# Editing a nanobody against acetaldehyde dehydrogenase

This site on acetaldehyde dehydrogenase from Pseudomonadota posed a mixed chemical problem. Charged arginine and glutamate side chains lay among threonines and nonpolar residues, so a binder had to cover greasy surface without stranding charges away from water or a partner. Computation alone decided whether each edit strengthened, weakened or preserved binding, and the structures were also modelled.

Target sequence: MPDRVVFTPSALALTRRLRETFGPLIFHLSGGCCEGSAPMCFRQSDFRVGAQDVRLGMIEGCPFYVGPAQFNYWACCQLTVDVTTDGGDSFSLEAAEGVRFIVRSRLFTDEEVAELEAAGPPPAGPIGPRPTAV

Starting nanobody: QVQLVESGGGLVQAGGSLRLSCAASGFIFSIGAIHWYRQAPGKEREWVAAINRRTGETHYADSVKGRFTISRDNAKNTVYLQMNSLKPEDTAVYYCNVFKLEDDGVLTDYWGQGTQVTVSA

Folding the sequences together gives this model.
């Protein structure tokens, strides 16, 4: 079964660095109404996952979510997360390193679509109960 | 070309203070953070602190919060680590580090040579 989201080697290296600095991370692709919005990277403690947010995968133990409208748009595509130079202000954690996560996409093949459909929809909402600070 | 040189290490009694410097040269820089790491004998390298060079925002490992302060002097292109209330557990070689996106899209670590900090009981 194909992964719905993959990270390039540079994106993985950046993720590991951010985990060292900020602790457990979460990625969320929804930056408003614009097509091609870049994913945001937050501390898990600073971000509340919506009940309708769809989890596309786990990257280095960090969940990657997409908003429900964005999932409808991207459901047929594999997303590749890469790194580029930062062109502006951002609240995303990677801005501390002077870079930005970006997303590019490709359509799944017909075989990949069949495998994904057989596996059922990706999970939605927060990961199940776990210890958290009160 | 990015070059990093640490200084200011030494021997100090527990409860004492040291100030480390990381002089960056060969660049006026692309945006990024400067990090401090440390490595004690027989242990893995441990992240300590970071400062965003553009905004001045700072971050610390839990083991050093309240005791260490990272700061920057933009005019000297130098980052400092003020270490107060030192403990024997802080004994390590301290390294500064920059994580830079190269023109070919590869993220590359640049490391200094390190400076030894020894905290005696």
């Amino acid at each position: 079964m194909p992964d719905r989201v993959v990270f390039t080697p540079s994106a993985l290296a950046l993720t590991r660095r951010l985990r060292e600095t900020f602790g457990p991370l979460i990625f969320h692709l929804s930056g408003g109404c614009c097509e091609g919005s870049a994913p945001m990277c937050f501390r898990q403690s600073d971000f509340r996952v919506g009940a309708q947010d769809v989890r596309l995968g786990m990257i280095e133990g960090c969940p990657f979510y997409v908003g429900p409208a964005q999932f409808n748009y991207w459901a047929c595509c594999q997303l590749t997360v890469d790194v580029t130079t930062d062109g502006g202000d951002s609240f995303s954690l990677e801005a501390a390193e002077g870079v930005r996560f970006i997303v590019r996409s490709r359509l799944f093949t017909d075989e990949e679509v069949a495998e994904l459909e057989a596996a059922g929809p990706p999970p939605a909402g927060p990961i199940g109960p776990r210890p958290t600070a009160v | 070309q990015v070059q990093l040189v640490e200084s200011g290490g030494g021997l100090v009694q527990a409860g004492g203070s040291l100030r480390l410097s990381c002089a960056a040269s060969g660049f006026i820089f692309s945006i990024g953070a400067i990090h401090w790491y440390r490595q004690a004998p027989g242990k893995e390298r441990e992240w300590v602190a970071a400062i965003n060079r553009r905004t001045g925002e700072t971050h610390y490992a839990d083991s050093v919060k309240g005791r260490f302060t990272i700061s920057r002097d933009n005019a000297k292109n130098t980052v400092y680590l003020q270490m107060n209330s030192l403990k024997p557990e802080d004994t390590a070689v301290y390294y500064c580090n920059v994580f830079k996106l190269e023109d070919d899209g590869v993220l590359t670590d640049y490391w200094g040579q390190g400076t030894q900090v020894t905290v005696s009981a």

Residues are numbered sequentially along each chain, not by an antibody scheme. In the starting model, the binder's Tyr37, Asn97 and Asp109 made polar contacts with target Arg17, while all three binding loops, CDR1 to CDR3, touched the surrounding surface. Each step began from the running best.

## Step 1: F99L

The edit F99L, in CDR3, was predicted to help and gave the new running best. The binder's Phe99 had rested against Ala13, Leu14 and Arg17 on a target helix, and Leu99 kept the contacts with Leu14 and Arg17. Losing a contact does not explain a gain, but the smaller side chain may have fitted more comfortably than a rigid ring.

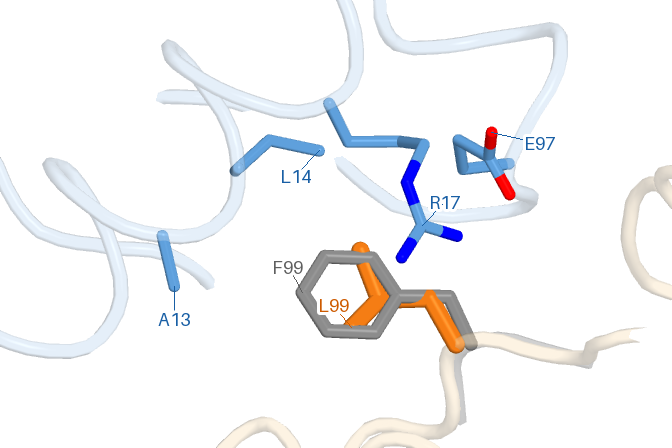
F99L beside target Ala13, Leu14, Arg17 and Glu97, with the old side chain gray, the new one orange and target residues blue. The close-ups each come from a single predicted structure, whose polar contacts are dashed; some don't hold up in repeat predictions, and the text doesn't count them.

## Step 2: H59W

With H59W in CDR2, the design underperformed in silico and was set aside. His59 had lain against target Thr21 and Phe22, whereas Trp59 met Ala95 and Ala96. The binder's framework Tyr37 also stopped packing against target Glu20, suggesting that in this setting the larger ring shifted the binder.

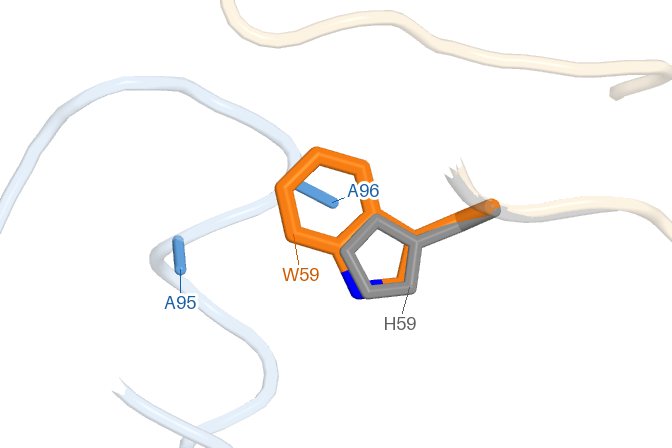
H59W near target Ala95 and Ala96, with the old binder laid onto the new pose.

## Step 3: L101M

The CDR3 edit L101M was expected to hurt badly, so Leu101 stayed. Both side chains touched Val83, Thr84, Thr85 and Val99 on the target's strands, leaving the loss unexplained by contacts alone. Branched leucine may have matched this patch better than the longer, more flexible methionine.

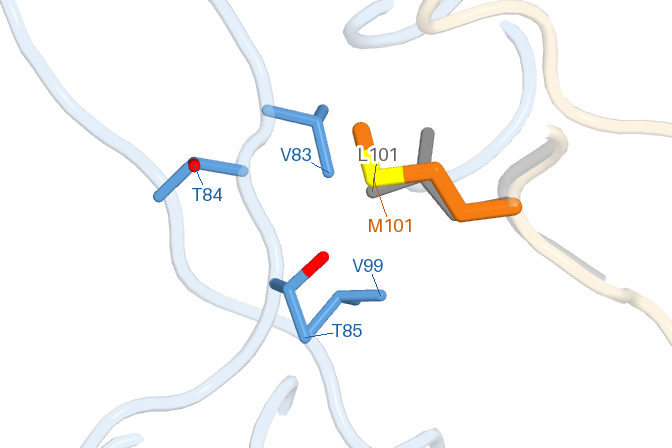
L101M with target Val83, Thr84, Thr85 and Val99.

## Step 4: I31S and N52S

Together, I31S in CDR1 and N52S in CDR2 were predicted to be harmless but no better, and neither was kept. Binder position 31 only grazed target Glu97 and Gly98 either way. Ser52 retained the contact with target Ala96 and added a hydrogen bond to its backbone. Such bonds can bring little when they merely replace bonds to water.

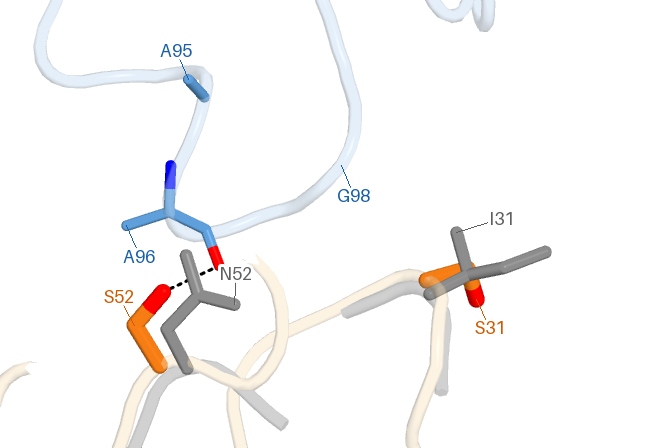
N52S and I31S with target Ala95, Ala96 and Gly98.

## Step 5: A33V and G105R

A design carrying A33V in CDR1 and G105R in CDR3 was predicted to bind far more weakly and was dropped. Both original residues had formed backbone hydrogen bonds, Ala33 with target Ala96 and Gly105 with target Ser10. The edited binder could not be placed reliably. Either larger side chain might have obstructed a close backbone approach, but their effects were not separated.

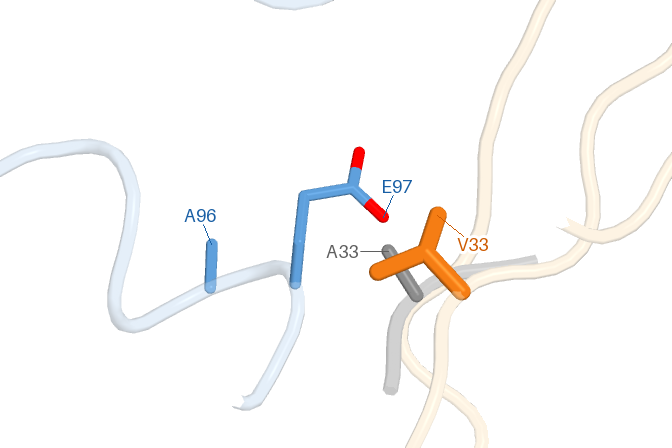
A33V with target Ala96 and Glu97.

## Step 6: N52S and L101K

Pairing N52S with L101K was predicted to be very harmful, and the running best stood. No dependable model of the complex emerged. Since N52S had been tolerated in step 4, suspicion fell on the binder's Lys101, which would bring a charge to the target valines and threonines that leucine had covered.

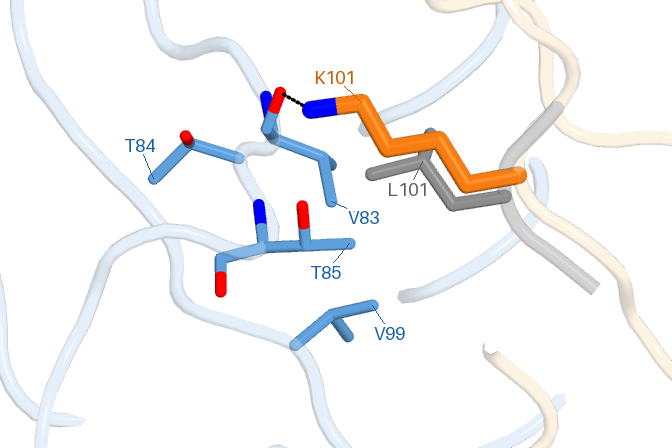
L101K with target Val83, Thr84, Thr85 and Val99.

## Step 7: L101F

On its own, L101F underperformed severely in silico and was discarded. Leu101 had sat against the target's strands, but with Phe101 the binder's placement became uncertain. Alongside the methionine and lysine results, this suggested that the patch required a particular shape as well as nonpolar character.

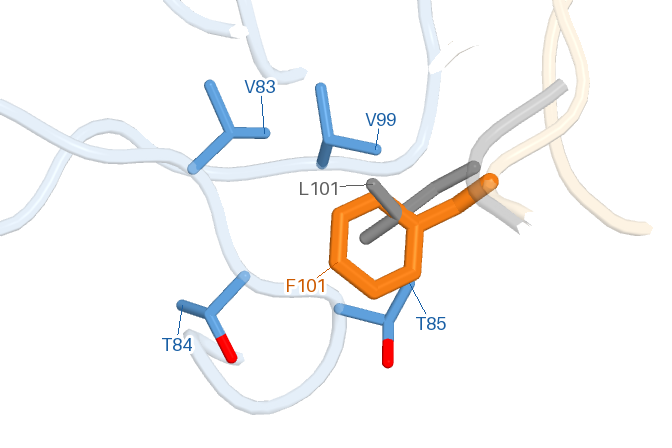
L101F with target Val83, Thr84, Thr85 and Val99.

## Step 8: A33M and H59W

Combining A33M with H59W gave a design predicted to bind more tightly, and both edits were carried forward. The binder's Met33 kept the backbone hydrogen bond with target Ala96 and added packing against Ala96 and Glu97. Trp59 now lay on target Thr21 and Phe22, as histidine had.

Because H59W alone had been predicted to hurt the same parent, Met33 evidently made the difference, perhaps by filling space and steadying the pose. Whether it needed Trp59 was not tested.

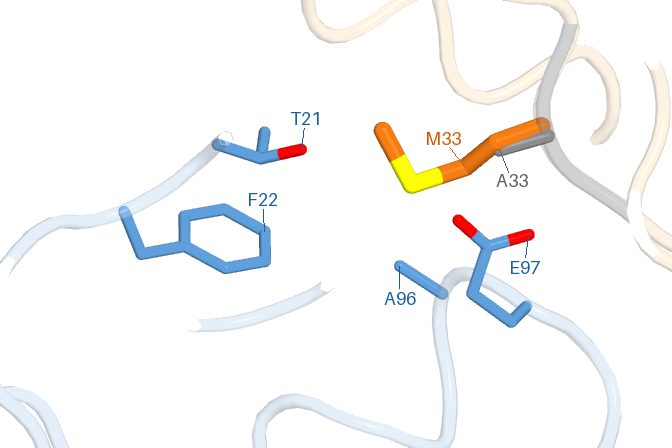
A33M with target Thr21, Phe22, Ala96 and Glu97.

## Step 9: F29S and N52V

With F29S in CDR1 and N52V in CDR2, the design outperformed the running best in silico and replaced it. Binder position 29 made no lasting target contact in either form. Val52 settled against target Ala96, which Asn52 had by then only brushed, a natural pairing of small nonpolar groups.

Elsewhere, Met33 gained packing with target Phe22 and a backbone hydrogen bond to Glu97, and Trp59 reached target Arg43. His35 lost its packing against target Arg17, and Leu107 its backbone bond to target Ser10. Val52 seemed the likelier contributor, though neither edit was tried alone.

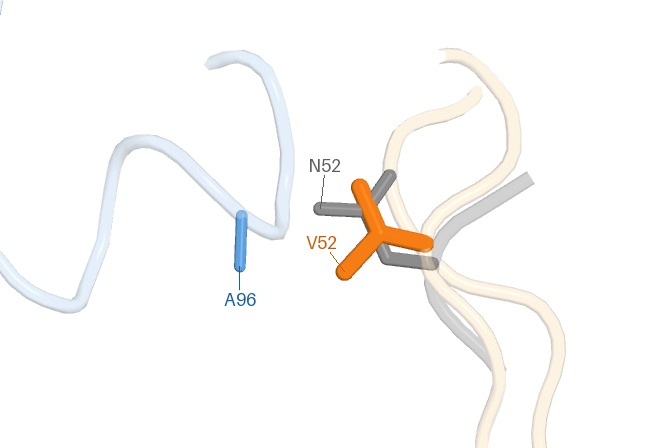
N52V with target Ala96.

## Step 10: I31T

The CDR1 edit I31T left predicted binding about the same and was not adopted. Ile31 had no persistent partner, and Thr31 only skimmed target Glu97, consistent with a position at the rim of the interface.

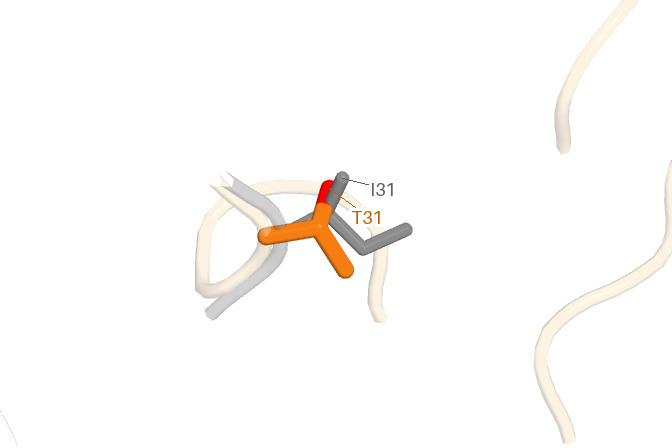
I31T, with no target residue close enough to be drawn.

## Step 11: M33R and L101F

M33R and L101F together were expected to hurt greatly, and both were rejected. Met33 had contacted target Phe22, Ala96 and Glu97, and Leu101 the strands, but the edited binder had no trustworthy pose. L101F had already been very damaging alone in the predictions, so this step revealed little about Arg33.

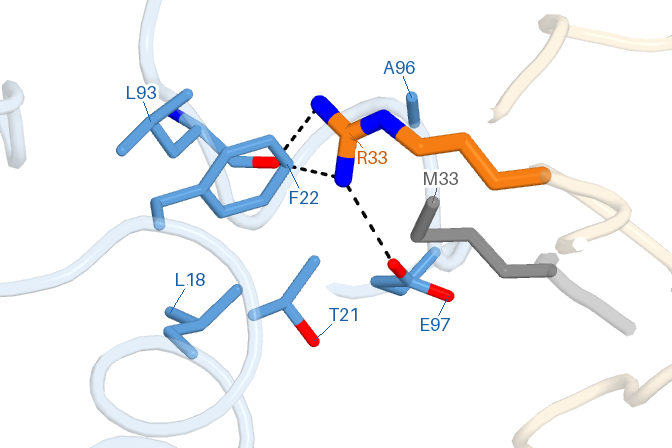
M33R with target Leu18, Thr21, Phe22, Leu93, Ala96 and Glu97.

## Step 12: I28T and S30N

The CDR1 edits I28T and S30N were predicted to be neutral, leaving the running best in place. Binder position 28 still had no stable contact. Ser30 had grazed target Glu97, and Asn30 also brushed Thr85, Gly98 and Val99. The binder's Gly32 gained a backbone hydrogen bond with target Glu97 while Met33 lost one, possibly an even trade.

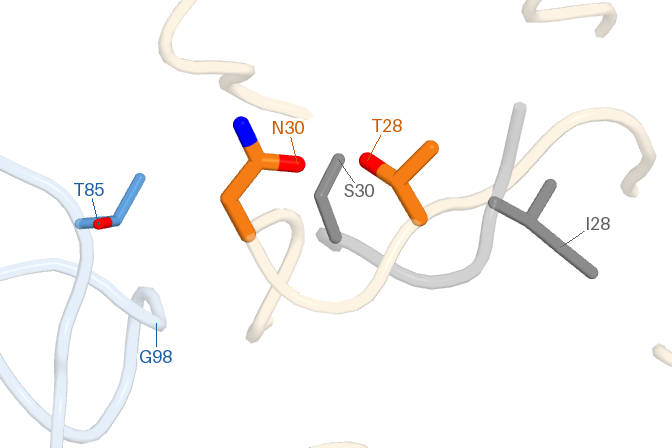
S30N and I28T with target Thr85 and Gly98.

## Step 13: S30N

Alone, S30N was expected neither to help nor to hurt, and it was not retained. Either side chain made only glancing contact with target Glu97. Binder Trp59 regained contact with target Thr21, and Leu107 its backbone bond to target Ser10, yet these additions brought no clear predicted benefit.

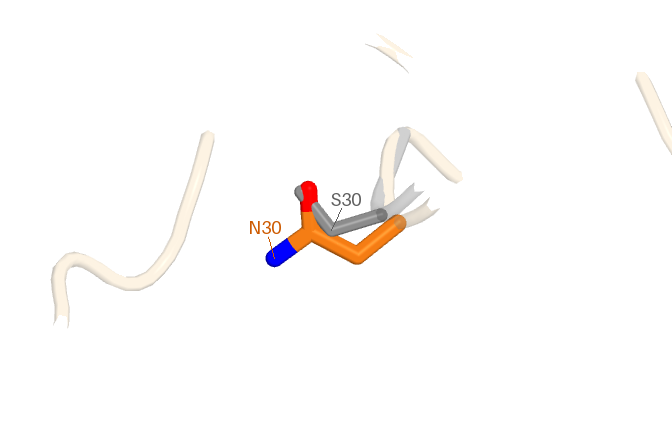
S30N, with no target residue near enough to be shown.

## Step 14: I28T and I31T

The design with I28T and I31T roughly matched the running best in silico and did not replace it. Thr28, like Ile28, found no regular partner, and Thr31 came only lightly against target Glu97. A new backbone hydrogen bond between binder Gly32 and target Glu97 made no evident difference.

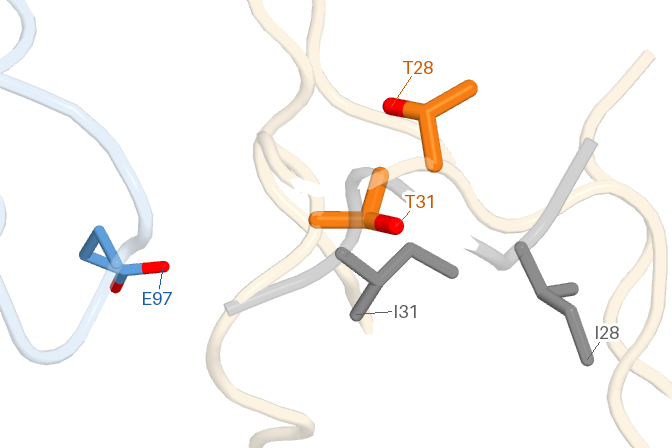
I31T and I28T with target Glu97.

## Step 15: I31T and T55N

Joining I31T to the CDR2 edit T55N was predicted to be harmless, without a gain, so neither was kept. Thr31 again grazed target Glu97, and binder position 55 held no lasting contact before or after. Both probably lay too far out to matter much.

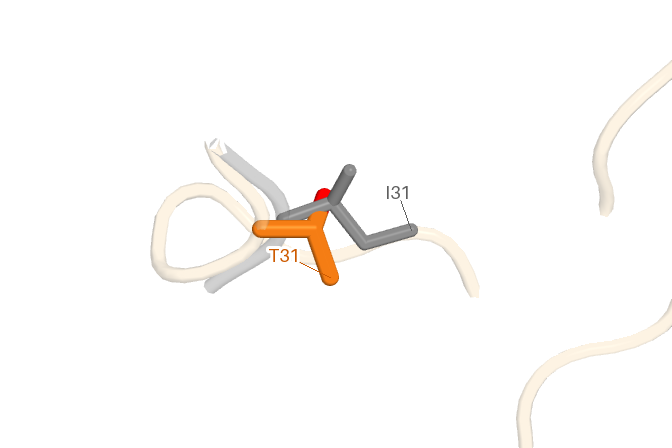
I31T, with no target residue within drawing distance.

## The final design and what the target wants

The overall best was the design from step 9, carrying F29S, A33M, N52V, H59W and F99L. It was predicted to bind far more tightly than the start, and its interface was modelled with confidence.

Final nanobody: QVQLVESGGGLVQAGGSLRLSCAASGFISSIGMIHWYRQAPGKEREWVAAIVRRTGETWYADSVKGRFTISRDNAKNTVYLQMNSLKPEDTAVYYCNVLKLEDDGVLTDYWGQGTQVTVSA

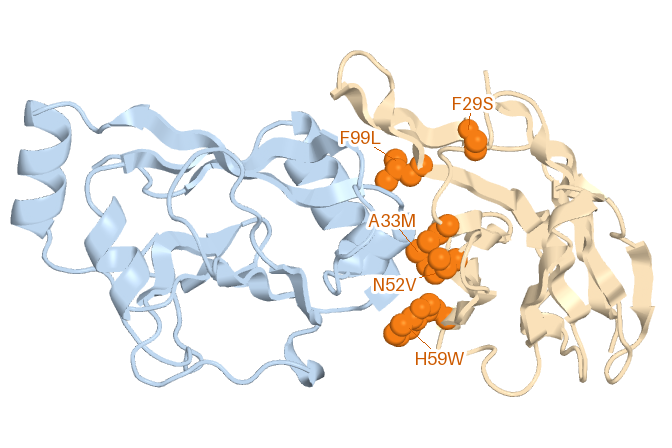
The whole final complex, with the target pale blue, the binder pale orange and side chains that differ from the start as orange spheres.

The predictions favored a binder with polar partners for the target's charges. Binder Tyr37, Asn97 and Asp109 engaged target Arg17, Tyr37 also bonded to Glu20, and His35 to Glu97, while Trp47 covered target Glu20 and Thr21. These positions were never edited, so their importance was inferred from contacts.

Around them, the predictions favored well-fitted nonpolar side chains: leucine at binder position 101 on the target's strands, leucine over phenylalanine at 99, and methionine at 33 with its backbone bond to target Ala96 intact. Valine at 52 probably helped, and tryptophan at 59 was favored only alongside Met33.

They argued against methionine, phenylalanine and probably lysine at 101, and against combining Val33 with Arg105. Small polar replacements at binder positions 28, 30, 31 and 55 were tolerated but offered no predicted gain.